Interviewer: This site on a bacterial ester cyclase mixes greasy side chains with charged ones and exposed backbone. How does a helical minibinder cover the former without stranding the latter?

The target is: MTGERNKQIVARFYEQAINDRDLEAVDRYLSEGFVHNGEPRGRAGQRAAIALFLDAFPDLGHTIAFSLAEDDLVAARQGWEGTHAGSFLGVAPTGKRVSFTSTAVLRIEAGQIAEVWDEADMLSVLAQVGALKLGGGSGGKA

The binder starts as: MSEKIEKLIEELFELAEKNINRQSARRFVEALLREVEEEDDEEVAIKMLKKAQEIAKEFRKYAI

Backbone model:
């Protein structure tokens, strides 16, 4: 029961913040002192990170393939899809569809997400938008 | 490879480890090295490496 409620908290946060593009979900579901991968971001920091990502991929979609809960922890295997339609890490929009995955462990405290340890396949995103080909053409072949 | 380019690569690896993670940093640097080693113009290679450093520095801003 506690584990199922904690999984629902996590799922509702991502659904509202990402799929509904409702950044007020940060205030509803994240603790004031929210920590991301050891960085004390708070709500404002996480809202800013989500906003930047949504600016780059305005149609970003999120799914949970599965989640597990034990004690105050939720582990979620996540899928992400979107169109590279805004600047992303200094890369001008390419119009390309991207998809990538992540795995997150989230700690729930007092009904809110207090901390996340997230591992996302961001290198795959960079490859899909062509960012790993940073120079102009391959002049070395000439 | 020039000493300047080698130093920029070391700095890139350190930035990538710090701002992305160790596993992805190796893959990121290896992919870029293929591009840099094929580039005959040192000034273009330096520009490529500095752009990659900017990407690595900014990565944490987009981690959600």
């Amino acid at each position: 029961m506690t584990g199922e409620r904690n999984k629902q908290i996590v799922a509702r946060f991502y659904e509202q913040a990402i799929n509904d593009r409702d950044l007020e979900a940060v205030d509803r579901y994240l603790s004031e002192g929210f920590v991301h991968n050891g960085e004390p971001r708070g709500r404002a920091g996480q809202r800013a990170a989500i906003a930047l990502f949504l600016d780059a991929f305005p149609d970003l979609g999120h799914t949970i393939a599965f989640s597990l809960a034990e004690d105050d922890l939720v582990a979620a295997r996540q899928g992400w899809e979107g169109t590279h339609a805004g600047s992303f890490l200094g890369v001008a929009p390419t119009g390309k569809r991207v998809s990538f995955t992540s795995t997150a462990v989230l700690r729930i405290e007092a009904g809110q997400i207090a901390e996340v340890w997230d591992e996302a396949d961001m290198l795959s995103v960079l490859a899909q938008v062509g960012a790993l080909k940073l120079g102009g053409g391959s002049g070395g072949k000439a | 490879m020039s000493e300047k380019i080698e130093k920029l690569i070391e700095e890139l690896f350190e930035l990538a480890e710090k701002n992305i993670n160790r596993q992805s940093a190796r893959r990121f640097v290896e992919a870029l090295l293929r591009e840099v080693e094929e580039e005959d113009d040192e000034e273009v290679a330096i520009k490529m490496l500095k752009k990659a450093q900017e990407i690595a520095k900014e990565f944490r801003k987009y981690a959600i």

Designer: It has to match both shape and polarity. Every structure and binding verdict here is computed, not measured. Each variant is compared with the parent sequence, the best binder so far.

Interviewer: Take Ala63Asn, in the binder's tail, where alanine makes a backbone hydrogen bond to target Arg41.

Designer: Predicted affinity is lower. No reliable pose emerges, so the cause is unclear.

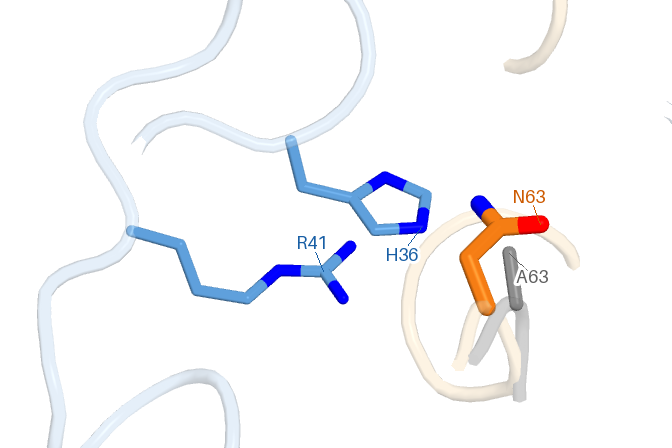
Ala63Asn near target His36 and Arg41, with the old side chain gray, the new one orange and target residues blue. Dashes in these pictures mark polar contacts in a single prediction; a bond that most other predictions lack is treated as absent in the text.

Interviewer: What about Arg27Tyr? That helix 2 arginine rests against target Leu123.

Designer: The calculation is indifferent, and the tyrosine cannot be placed with confidence. Arginine stays.

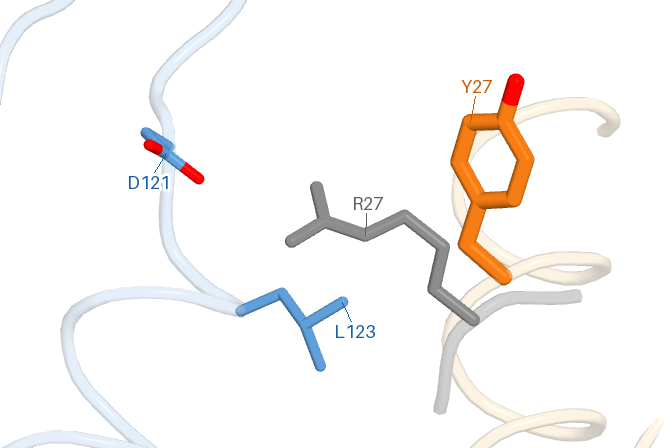
Arg27Tyr near target Asp121 and Leu123.

Interviewer: And Lys61Ala, in helix 3, where lysine leans on target Leu52?

Designer: It outperforms in silico and is carried forward. Alanine only grazes target Ala49 and Leu52, while binder Glu35 gains a hydrogen bond to target Lys133's backbone. Removing a long, charged chain from beside a nonpolar patch may ease the fit.

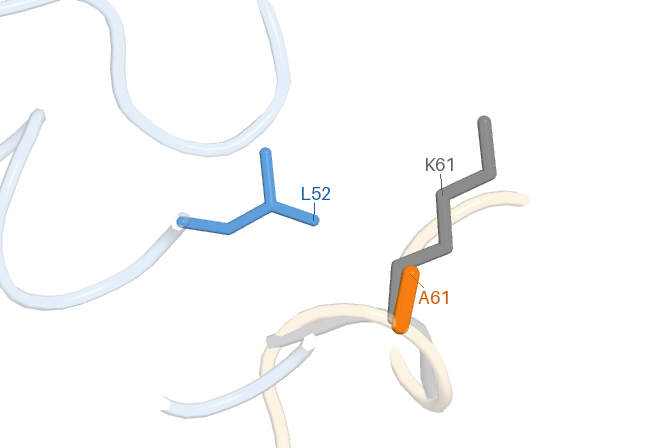
Lys61Ala beside target Leu52.

Interviewer: Consider Glu35Asp+Ile64Met. Helix 2's Glu35 holds target Lys133; the terminal Ile64 nestles among target Ala49, Ile50, Phe53 and Trp80, its backbone bonding to Gln46.

Designer: The calculation disfavors the pair. The shorter aspartate loses its hydrogen bond, and methionine reaches target Ile18 but gives up Ala49 and Gln46. Either loss could be responsible.

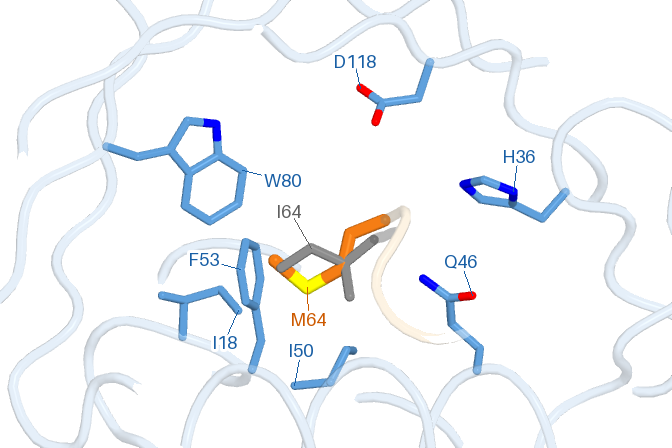
Ile64Met among target Ile18, Gln46, Ile50, Phe53 and Trp80.

Interviewer: How does Tyr62Asp fare? This helix 3 ring touches target Leu52, Phe53, Phe88 and Leu89.

Designer: Predicted affinity is far lower, with no trustworthy pose. A small, charged carboxylate is presumably a poor substitute for a ring in such oily surroundings.

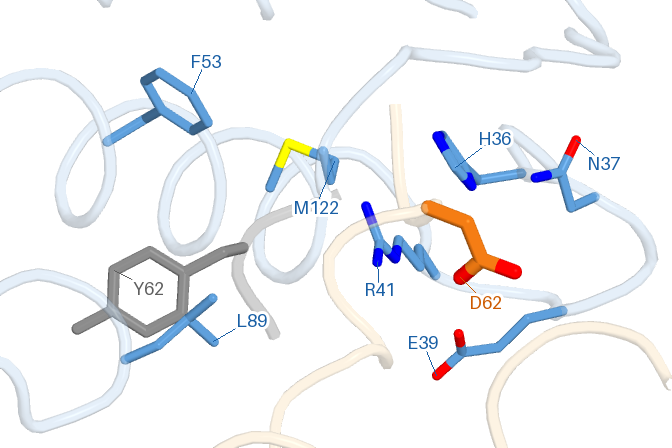
Tyr62Asp, laid onto the parent's pose, near target Arg41, Phe53 and Leu89.

Interviewer: Take Ile55Tyr+Arg60Trp, both in helix 3. Ile55 meets target Leu89 and Leu126, and Arg60 makes a backbone hydrogen bond to target Arg41.

Designer: That underperforms badly in silico and yields no dependable pose. The large rings may crowd the interface, but neither can be singled out.

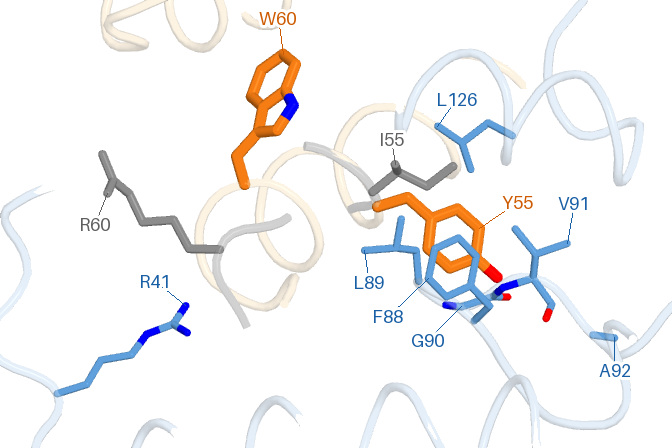
Ile55Tyr+Arg60Trp, laid onto the parent's pose, near target Arg41, Leu89 and Leu126.

Interviewer: And Val44Thr+Ala61Leu? In helix 3, Val44 has no steady target contact, while Ala61 brushes target Ala49 and Leu52.

Designer: It is strongly disfavored by the calculation, and its placement is uncertain. Position 61 may lack room, or threonine may destabilize the helix.

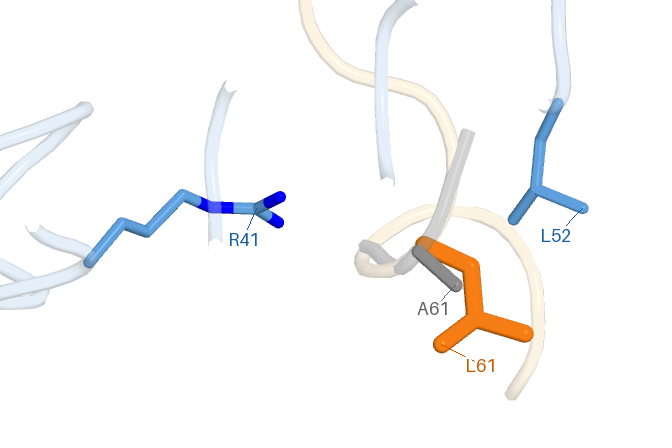
Ala61Leu near target Arg41 and Leu52.

Interviewer: What of Lys51Glu+Glu58Gln, along the same helix? Lys51 skims target Gly90 and Val91, and Glu58 skims target Leu89.

Designer: Predicted affinity is about level, so the parent sequence stands. Gln58 lies against Leu89 and bonds to its backbone, and Glu51 grazes target Leu132. Binder Glu35 loses its hydrogen bond, so gains and losses may cancel.

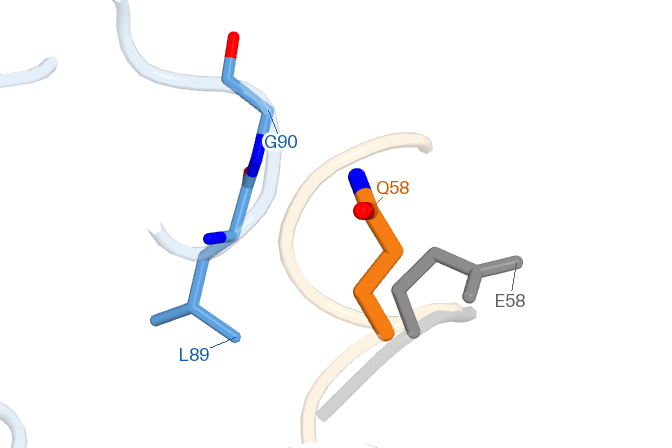
Glu58Gln beside target Leu89 and Gly90.

Interviewer: How about Glu58Leu+Ala63Gln? Again, Glu58 hardly reaches target Leu89, and Ala63 has its backbone bond to target Arg41.

Designer: Predicted affinity is much higher, and both swaps join the parent sequence. Leu58 settles against Leu89, Gln63 keeps the Arg41 bond, and binder Tyr62 gains a hydrogen bond to target Ser87's backbone. Leucine plausibly suits that greasy neighbor better than a charge does, but the credit cannot be divided.

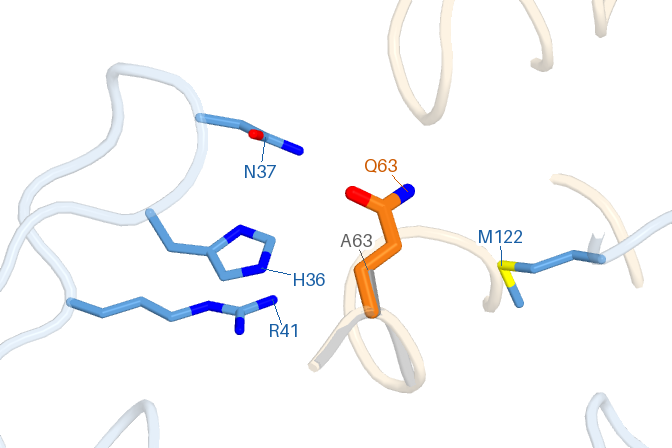
Ala63Gln near target His36, Asn37, Arg41 and Met122.

Interviewer: Consider Arg27Phe+Tyr62Phe. Arg27 lies against target Leu123, and Tyr62 has its hydrophobic cluster plus the bond to target Ser87.

Designer: The pair falls far behind in silico. Phe27 scarcely reaches Leu123; Phe62 keeps the cluster but loses the bond. Since tyrosine at 27 is neutral, I suspect the missing hydroxyl at 62, though that swap is not isolated.

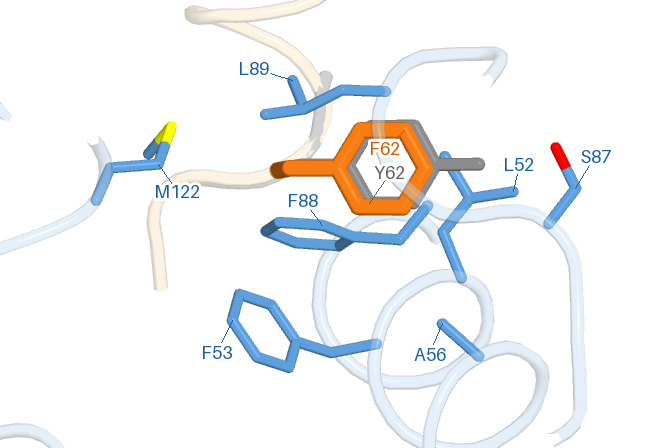
Tyr62Phe among target Leu52, Phe53, Ser87, Phe88 and Leu89.

Interviewer: And Phe59Val? This helix 3 ring spans target Leu89, Met122 and Leu126.

Designer: The calculation heavily disfavors it. Valine retains Leu89 and Met122 but misses Leu126, and binder Ile55 loses Leu89. The smaller side chain probably leaves this hollow underfilled.

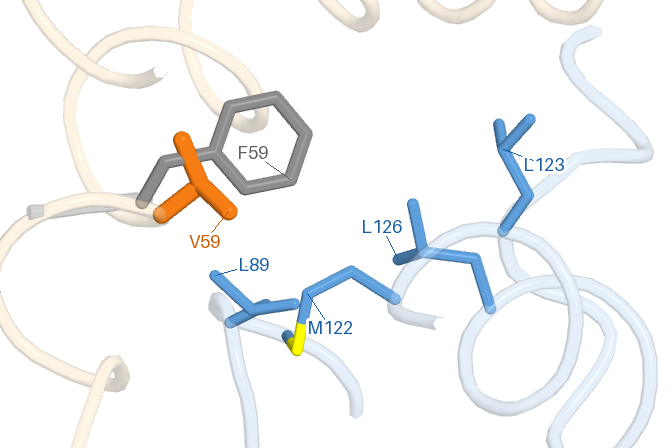
Phe59Val beside target Leu89, Met122, Leu123 and Leu126.

Interviewer: Take Tyr62Phe+Ile64Lys. Tyr62 bonds to target Ser87 from its cluster, and Ile64 fills the pocket by target Phe53 and Trp80.

Designer: Predicted affinity is much lower, and no convincing pose forms. Burying lysine's charge would be costly, and the hydroxyl is gone too, so both are suspects.

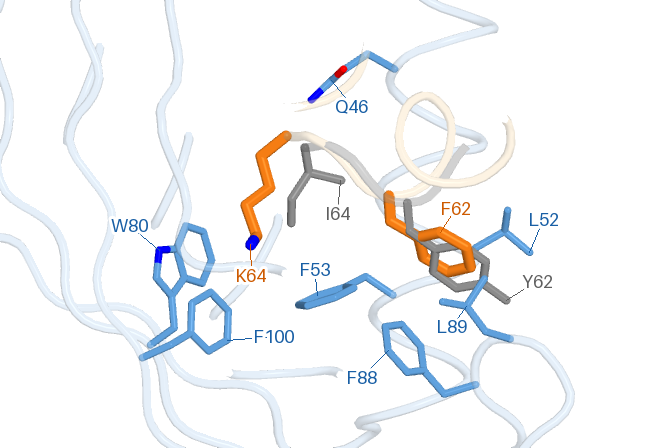
Tyr62Phe+Ile64Lys near target Gln46, Phe53, Trp80 and Phe88.

Interviewer: What does Phe59Trp do, where phenylalanine meets target Leu89, Met122 and Leu126?

Designer: It is favored by the calculation and becomes the parent sequence. Tryptophan keeps Leu89 and Met122 and trades Leu126 for target Leu123. Taken with the valine result, this suggests that a broad ring fills the space best.

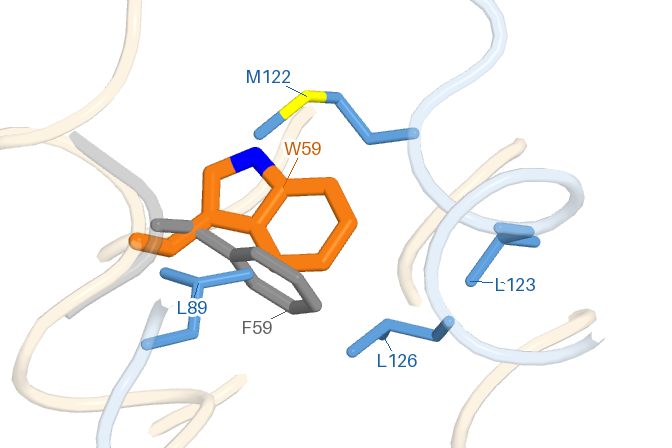
Phe59Trp beside target Leu89, Met122, Leu123 and Leu126.

Interviewer: And Ala31Ile+Lys51Arg? Helix 2's Ala31 touches target Leu132, and Lys51 now rests on target Val91.

Designer: That underperforms in silico. Ile31 still meets Leu132, Arg51 shifts to target Ala131, and binder Trp59 loses Leu89. Extra bulk at either position might nudge helix 3 out of place.

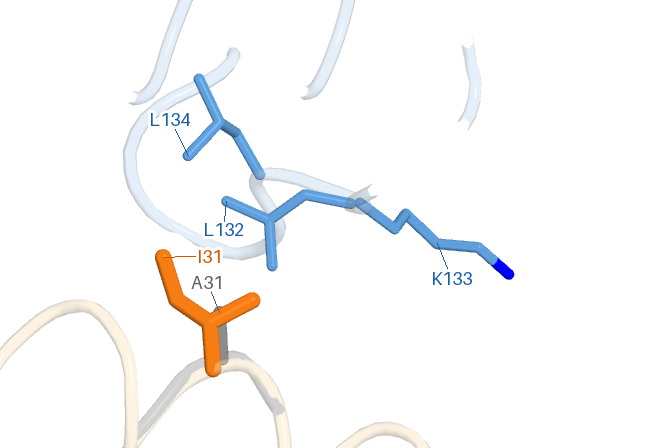
Ala31Ile near target Leu132, Lys133 and Leu134.

Interviewer: How about Ser24Thr, where a helix 2 serine just brushes target Leu123?

Designer: Predicted affinity is essentially unchanged, and serine stays. Threonine makes firmer contact with Leu123, but binder Trp59 loses it, apparently an even exchange.

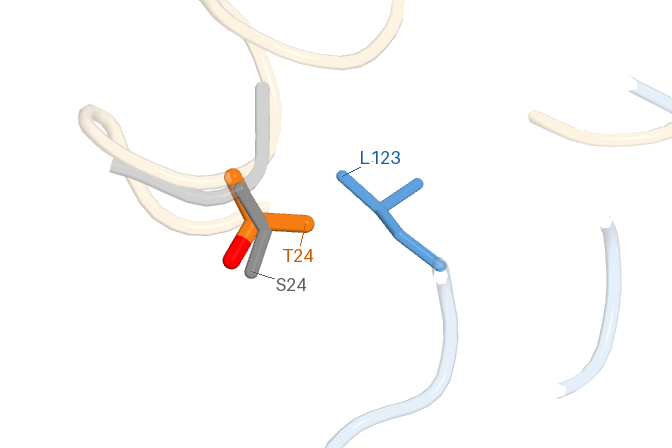
Ser24Thr beside target Leu123.

Interviewer: And Ile55Gln? The isoleucine sits among target Leu89, Val91 and Leu126.

Designer: Predicted affinity drops sharply. Glutamine still touches Leu89 and bonds to its backbone, but abandons Val91 and Leu126. A hydrogen bond seemingly cannot repay that lost hydrophobic contact.

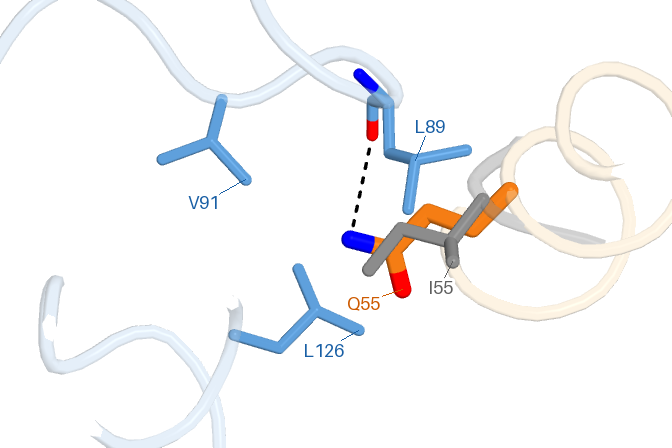
Ile55Gln beside target Leu89, Val91 and Leu126.

Interviewer: Which design comes out best overall?

Designer: The one carrying Glu58Leu+Phe59Trp+Lys61Ala+Ala63Gln. Its predicted affinity is far higher than the starting design's, and its modeled interface is confident.

Its sequence is: MSEKIEKLIEELFELAEKNINRQSARRFVEALLREVEEEDDEEVAIKMLKKAQEIAKLWRAYQI

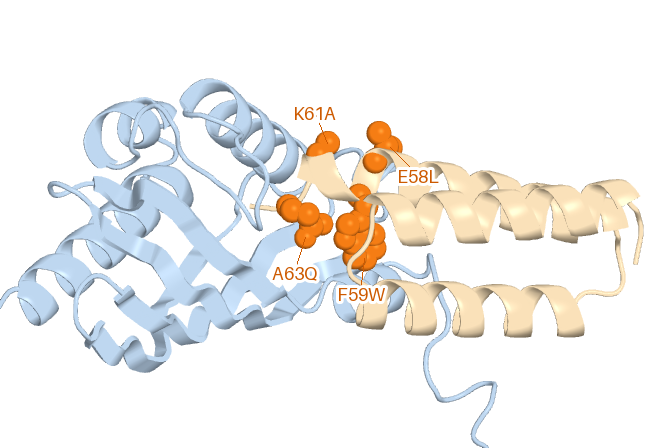
The final complex, target pale blue and binder pale orange, with side chains that differ from the start as orange spheres.

Interviewer: So what does this target want from a binder?

Designer: The predictions favor a hydrophobic face on helix 3 around target Leu89: isoleucine at 55, a large aromatic at 59 and probably leucine at 58. They favor tyrosine at 62, offering both ring and hydroxyl, and a small residue at 61. In the tail, Ile64 fills the pocket by target Phe53 and Trp80, while Arg60 and Gln63 make backbone bonds to target Arg41. Helix 2 adds Phe28 against target Leu123 and Leu132, and Glu35 against target Lys133.

The calculations argue against shrinking 59, putting a polar amide at 55 or an acid at 62, and using asparagine at 63. Less certainly, because these swaps come in pairs, they discourage removing the hydroxyl at 62, placing a charge at 64 and adding bulk at 31 or 61.